Mutational analysis of a nanobody designed against a bacterial GIY-YIG protein

The target was a bacterial GIY-YIG domain-containing protein, possibly a single domain of it: MGTRQYWTYILVSGSGNAMYIGVTNDLERRIWEHRNGQGSEFARKYRATRLVYAEEYDNPNDAIAREKQLKGWRRERKNELVRTINPEFRDLMPSE

The starting nanobody, numbered sequentially along its chain, was: EVQLVESGGGLVQAGGSLRLSCVASGITISGRNMAWYRQPPGNERDWVATILSRRTVYADSVKGRFTVSRDNAKNTLYLQMNSLEPEDTATYYCWDDRAEIWGQGTLVTVSS

Computed backbone of the complex, before any changes:
């Protein structure tokens, strides 16, 4: 069930205190799942549903490798990455 | 090897329009996260706008007046600036987050 596009993405909780990093081949569906309590146990527990960052890839292995890299970073470095393209931590997929 | 080169800056009267270009080499910009920043004289670099895949976000100060877009065939990112104000005077920079590089900048001066 693969598509040509893969995404490494970052969700934050409403307060911004919790951060979840994931990979998907369908970003819109995955964000919907997170927002409806059908995401990962970690994201559900901490209500991490605001999409603040995403990277697009043609190859799932590249997206997975990036996910692992980002998970190894300190929180401050992940925040810096997000700030370079989304300094206000706005929701990139608002429900409006 | 990776380079971003901004152009299209110049002197323009308040109320005018200008289109900036950022030509990339060494990378293919399709699908990449890229941003425009600006640095007013004597001040810090301020975020202006971002294109993230197919989504765009803008700083409140430019929303409705500026539009970011890209032309994948030309490997070029654009910033269309309308209704320019003297406060928009700055050196404008293009940024690519994956390569973590800036361009050299292009100066925009808006006279009243």
């Amino acid at each position: 069930m693969g598509t040509r596009q893969y995404w490494t993405y970052i969700l934050v909780s409403g307060s911004g205190n919790a951060m979840y990093i994931g990979v998907t081949n369908d970003l819109e569906r995955r964000i919907w799942e997170h927002r409806n309590g059908q995401g990962s146990e970690f994201a559900r527990k901490y209500r991490a549903t605001r999409l603040v960052y995403a990277e697009e890839y043609d190859n799932p292995n590249d997206a997975i490798a990036r996910e692992k890299q980002l998970k190894g970073w300190r929180r401050e470095r992940k925040n810096e990455l997000v700030r370079t393209i989304n300094p206000e931590f706005r929701d990139l997929m608002p429900s409006e | 090897e990776v380079q971003l080169v901004e152009s299209g800056g110049g002197l323009v009267q308040a109320g005018g329009s200008l289109r900036l270009s950022c030509v990339a080499s060494g990378i293919t910009i399709s699908g990449r996260n890229m941003a425009w920043y600006r640095q007013p004289p004597g001040n810090e670099r301020d975020w202006v706008a971002t294109i993230l895949s197919r989504r765009t976000v803008y700083a409140d100060s430019v929303k409705g007046r500026f539009t970011v877009s890209r032309d994948n065939a030309k490997n070029t990112l654009y910033l269309q600036m309308n209704s320019l104000e003297p406060e928009d005077t700055a050196t404008y920079y293009c940024w690519d987050d994956r390569a973590e590089i800036w361009g050299q900048g292009t100066l925009v001066t808006v006279s009243s």

All structures and binding outcomes described here were computational predictions, and none was measured.

Carrying N33K, the binder was predicted to be severely impaired in binding relative to the starting design. In CDR1, N33 had donated or accepted a hydrogen bond at the backbone of target A54, a strand residue. The longer, charged lysine may have been unable to fit there, although the variant gave no reliable pose from which to judge.

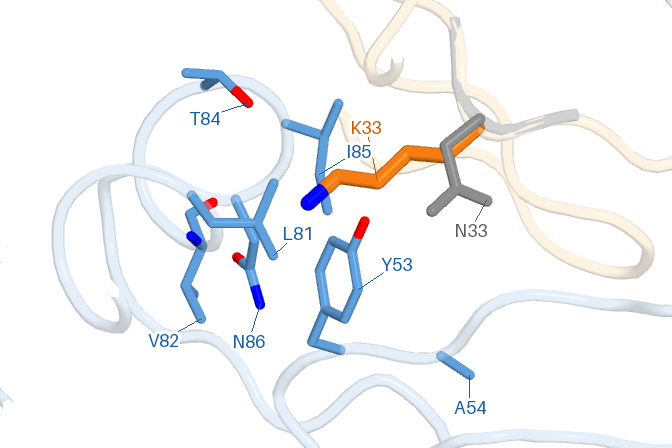
N33K is overlaid on the earlier pose near target Y53, A54 and I85, with the old side chain gray, the new one orange and target residues blue. Dashes in these pictures mark polar contacts in a single prediction; only those that persist from model to model count as bonds in the text.

With T50G+S53G swapped into CDR2, the binder was expected to bind much like the parent sequence. T50 lost its hydrogen bond to the backbone of target I85 and most of its packing there, and S53 lost its hydrogen bond to target E56. Binder N33 and W47 made new contacts with I85, perhaps in compensation. Neither mutation was kept.

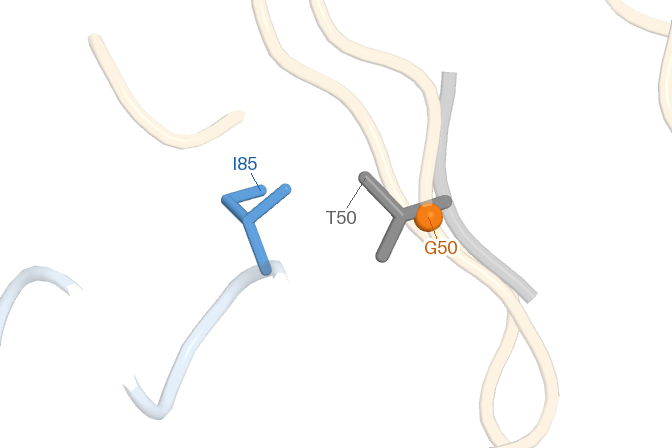
T50G is shown beside target I85.

For S53Y, the prediction was better binding. The serine's hydrogen bond to target E56 gave way to tyrosine packing against target W7, L27 and M93. Covering this hydrophobic patch with an aromatic ring apparently outweighed both that bond and a lost salt bridge between binder R55 and target E28. This variant became the parent sequence.

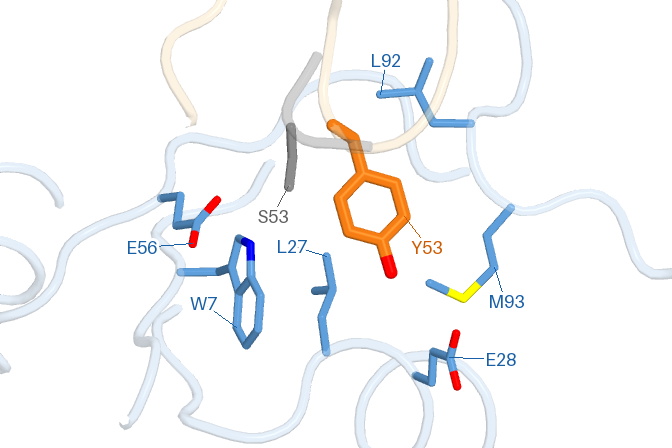
S53Y is shown with target W7, L27, E56 and M93.

A35L+D97L rendered the binder far weaker in the prediction, leaving it without a dependable pose. A35 in CDR1 had only grazed target I85, while D97 in CDR3 had lain against I85 and hydrogen-bonded to target Y53. Crowding at position 35 or loss of that bond could have been responsible, but the two mutations were not separated.

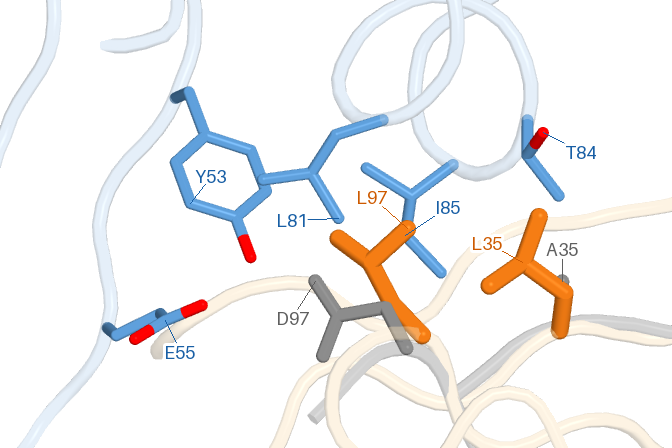
A35L+D97L is overlaid on the earlier pose among target Y53, E55, L81, T84 and I85.

The computed outcome of G31L was essentially no change in binding. The CDR1 glycine had scarcely reached target E56, whereas leucine lay along E56, Y57 and D58. This largely acidic stretch probably offered little reward for a hydrophobic side chain, and the parent sequence was retained.

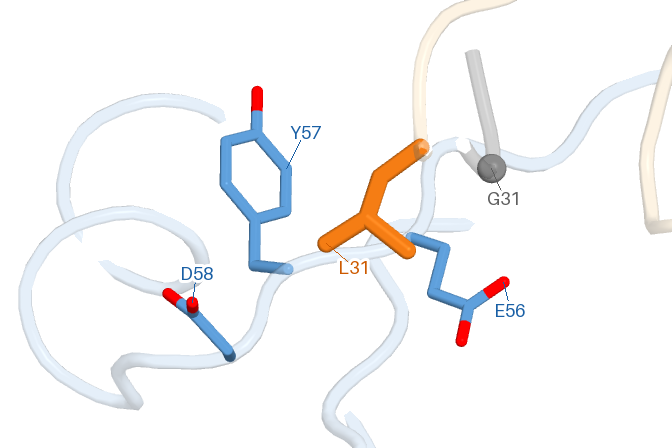
G31L is shown with target E56, Y57 and D58.

When R98G was applied, the modelled association with the target weakened. In CDR3, R98 had hydrogen-bonded to the backbone of target E56 and rested against Y57, while glycine made no lasting contact. A salt bridge between binder E100 and target R77 also disappeared. The arginine's reach to the target strand therefore seemed useful.

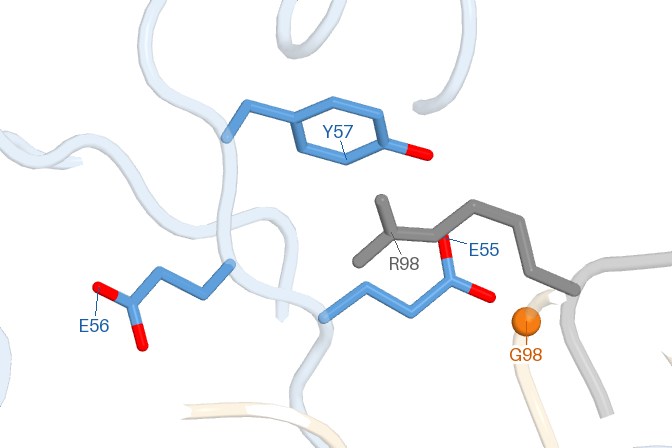
R98G is shown with target E55, E56 and Y57.

Bearing L52R, the binder was predicted to be greatly impaired, and it could not be placed reliably on the target. L52 in CDR2 had nestled against target N86 and L92. Arginine would have brought a long, charged side chain into a largely nonpolar site, a likely source of the loss.

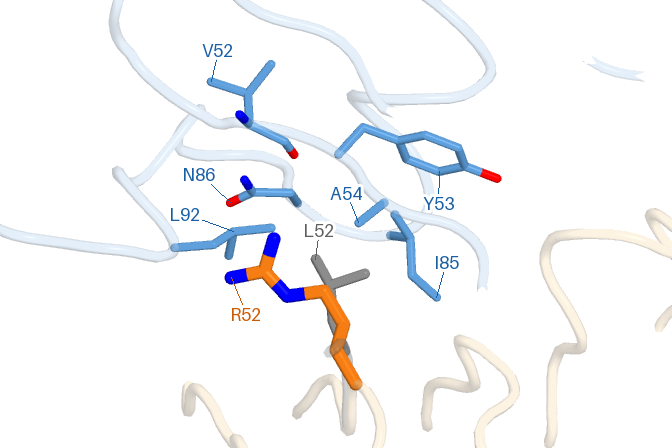
L52R is overlaid on the earlier pose near target A54, I85, N86 and L92.

Substituting S30R left a binder with about the same predicted affinity as the parent sequence. The CDR1 serine had no persistent contact, and arginine only brushed target D58. The position appeared too peripheral for the opposite charges to matter, and the mutation was dropped.

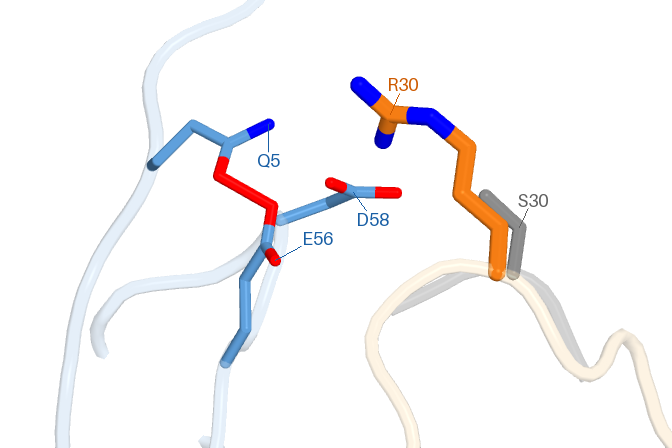
S30R is shown with target Q5, E56 and D58.

For W95N, the computed verdict was much worse binding. The CDR3 tryptophan had lain against T84 in a target helix, and the small, polar asparagine did not maintain the contact. The salt bridge from binder E100 to target R77 was also lost, and new hydrogen bonds from CDR2 did not rescue the variant. The broad indole ring was probably an important support.

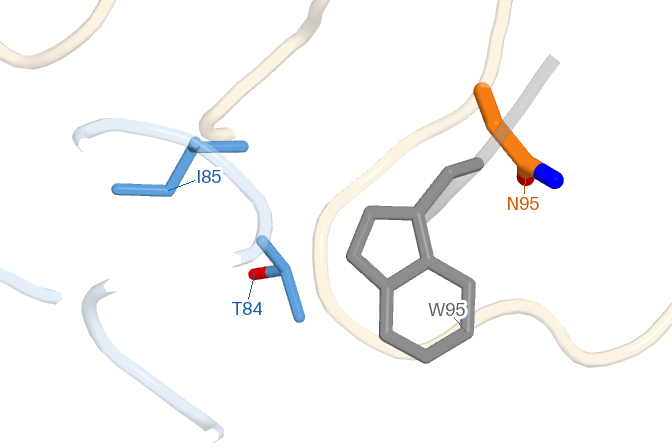
W95N is shown with target T84 and I85.

N33D+E100R made the binder far less potent in the prediction, with no trustworthy pose. N33 had bonded to the backbone of target A54 and touched I85, and E100 in CDR3 had paired with target R77. Aspartate lacks asparagine's side-chain hydrogen-bond donor, and arginine at position 100 could repel R77. Either or both might have caused the loss.

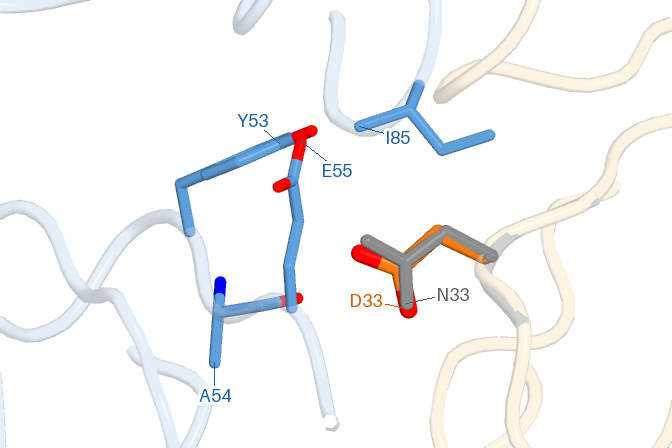
N33D is overlaid on the earlier pose near target Y53, A54, E55 and I85.

The predicted outcome of L52I was an improvement in target engagement. Leucine had touched target N86 and L92, whereas isoleucine kept L92 and exchanged N86 for target Y53 and I85. Branching closer to the backbone seemed to fit this hydrophobic site better with no added volume. L52I joined S53Y in the parent sequence.

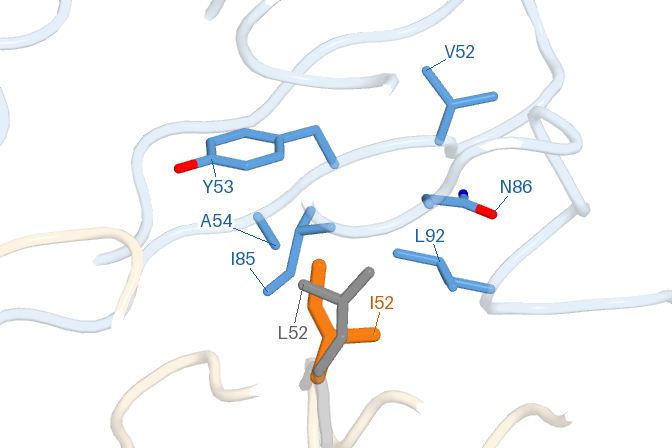
L52I is shown with target Y53, I85, N86 and L92.

When Y53R was introduced into the binder, predicted binding weakened sharply. Arginine still lay against target W7 and L27, reached A54 and even formed a salt bridge with E28, but it gave up M93, and binder I52 lost target I85. The ion pair was apparently a poor exchange for an aromatic ring on this hydrophobic patch.

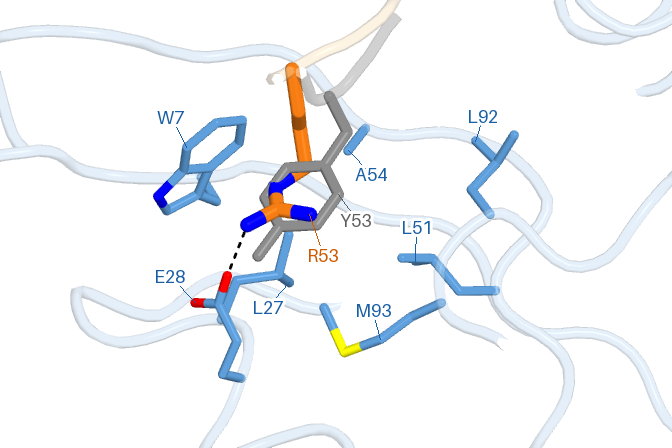
Y53R is shown with target W7, L27, E28, A54 and M93.

Carrying G31R, the binder was essentially unchanged in predicted binding. Where glycine had hardly met the target, arginine formed salt bridges with E56 and D58, although binder I52 and V57 lost packing against target I85 and R90, respectively. Those losses, or competition from water, may have offset the ion pairs. The mutation was not retained.

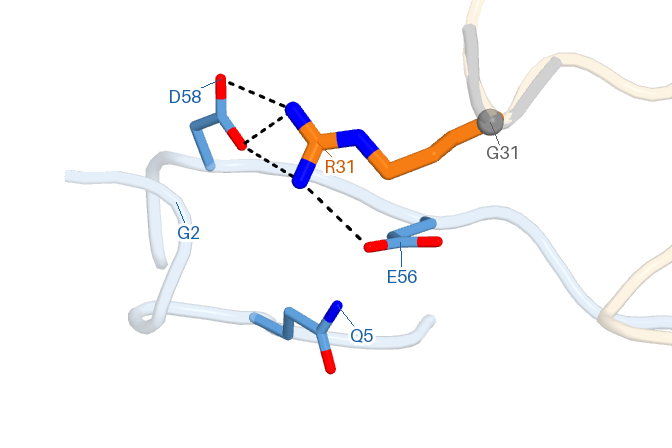
G31R is shown with target Q5, E56 and D58.

With Y53M+D97L swapped in, the nanobody was expected to be a much weaker binder. Methionine kept target W7 and L27 and traded M93 for L51, A54 and L92. Leucine at position 97 touched target Y53, L81 and I85 but lacked the aspartate's hydrogen bond to that tyrosine, and the salt bridge from binder E100 to target R77 was lost. Broader nonpolar contact was thus not sufficient. Both variants containing D97L fared badly, but it was never tested alone.

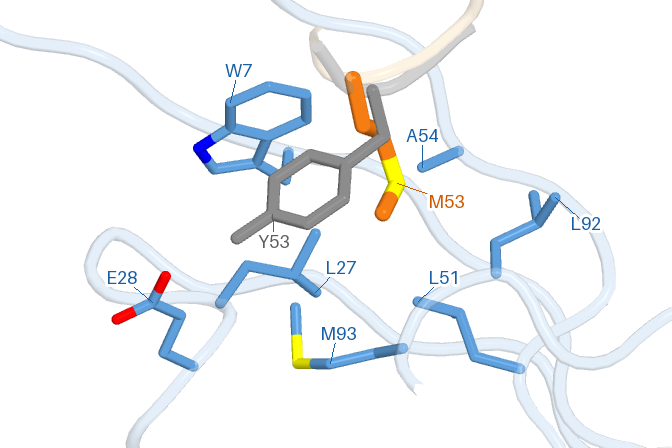
Y53M is shown with target W7, L27, L51, A54, L92 and M93.

For I52Y, the prediction was far worse binding. Of the isoleucine's partners, target Y53, I85 and L92, tyrosine kept only L92. The neighbouring binder Y53 also lost target L27 and M93, suggesting that the ring was too bulky for the site and disturbed the seating of CDR2.

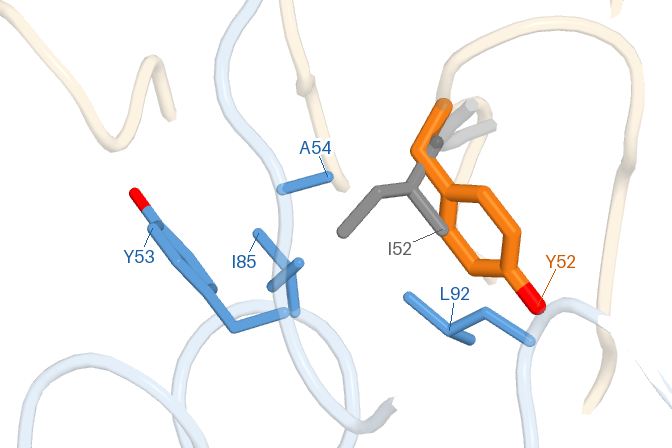
I52Y is shown with target Y53, A54, I85 and L92.

G31L+R55F rendered the binder more potent in the prediction. L31 rested against target E56. In CDR2, R55 had lain against target L92 and P94, whereas phenylalanine contacted L27, L51, L92 and M93, taking over M93 from binder Y53. Binder R54 also gained a salt bridge with target E28. Since G31L had been neutral on an earlier parent sequence, better hydrophobic coverage by F55 was a plausible explanation, although R55F was not tested alone. Both mutations were carried forward.

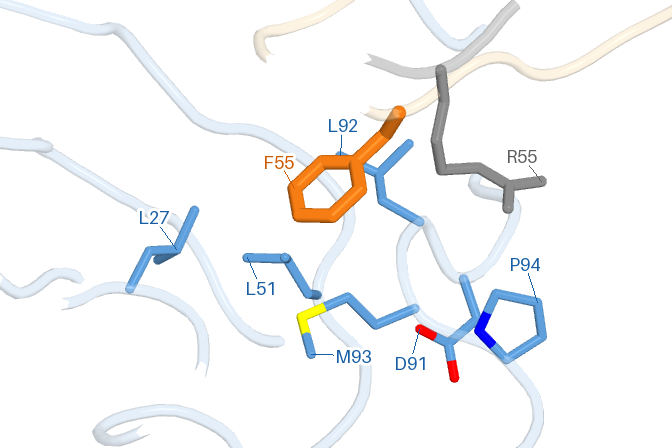
R55F is shown with target L27, L51, L92, M93 and P94.

The computed outcome of L31I was no appreciable change in binding. Isoleucine lay against target E56 just as leucine had, consistent with a position tolerant of varied side chains, and the parent sequence kept L31.

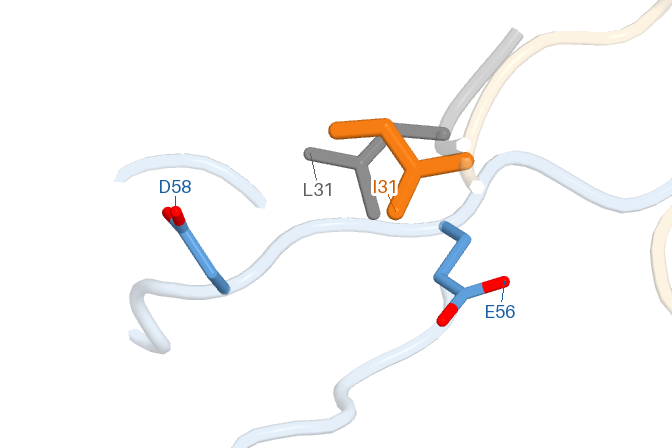
L31I is shown with target E56 and D58.

The best design overall therefore carried G31L+L52I+S53Y+R55F. Its interface was modelled with confidence, and its predicted binding was far better than that of the starting design.

Its sequence was: EVQLVESGGGLVQAGGSLRLSCVASGITISLRNMAWYRQPPGNERDWVATIIYRFTVYADSVKGRFTVSRDNAKNTLYLQMNSLEPEDTATYYCWDDRAEIWGQGTLVTVSS

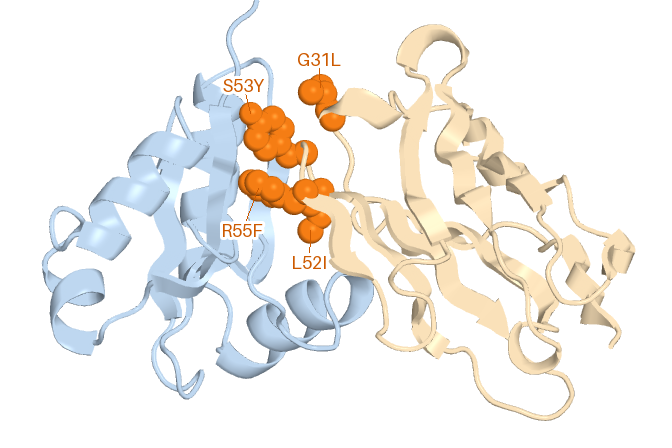
The whole final complex is shown with the target pale blue, the binder pale orange and the side chains that differ from the start as orange spheres.

Taken together, the predictions favored a binder whose CDR2 covered the target's hydrophobic surface with well-fitted side chains. Position 52 called for a medium-sized aliphatic residue, preferably isoleucine, against target A54, I85 and L92. Position 53 did best with tyrosine over target W7 and L27, and the best design placed F55 beside it against target L27, L51, L92 and M93. Around this core, the predictions favored keeping binder N33 at the backbone of target A54, W95 against target T84 and R98 along the target strand. Binder D97, bonded to target Y53, also seemed prudent to keep, though the evidence came only from paired mutations.

The predictions disfavored arginine at binder positions 52 and 53, tyrosine at 52, lysine at 33, and replacing W95 or R98 with small residues. Positions 30 and 31 tolerated change, but the single mutations there brought no gain, even when they added salt bridges. For this target, predicted binding appeared to depend more on the shape of the hydrophobic contact than on extra charge pairs.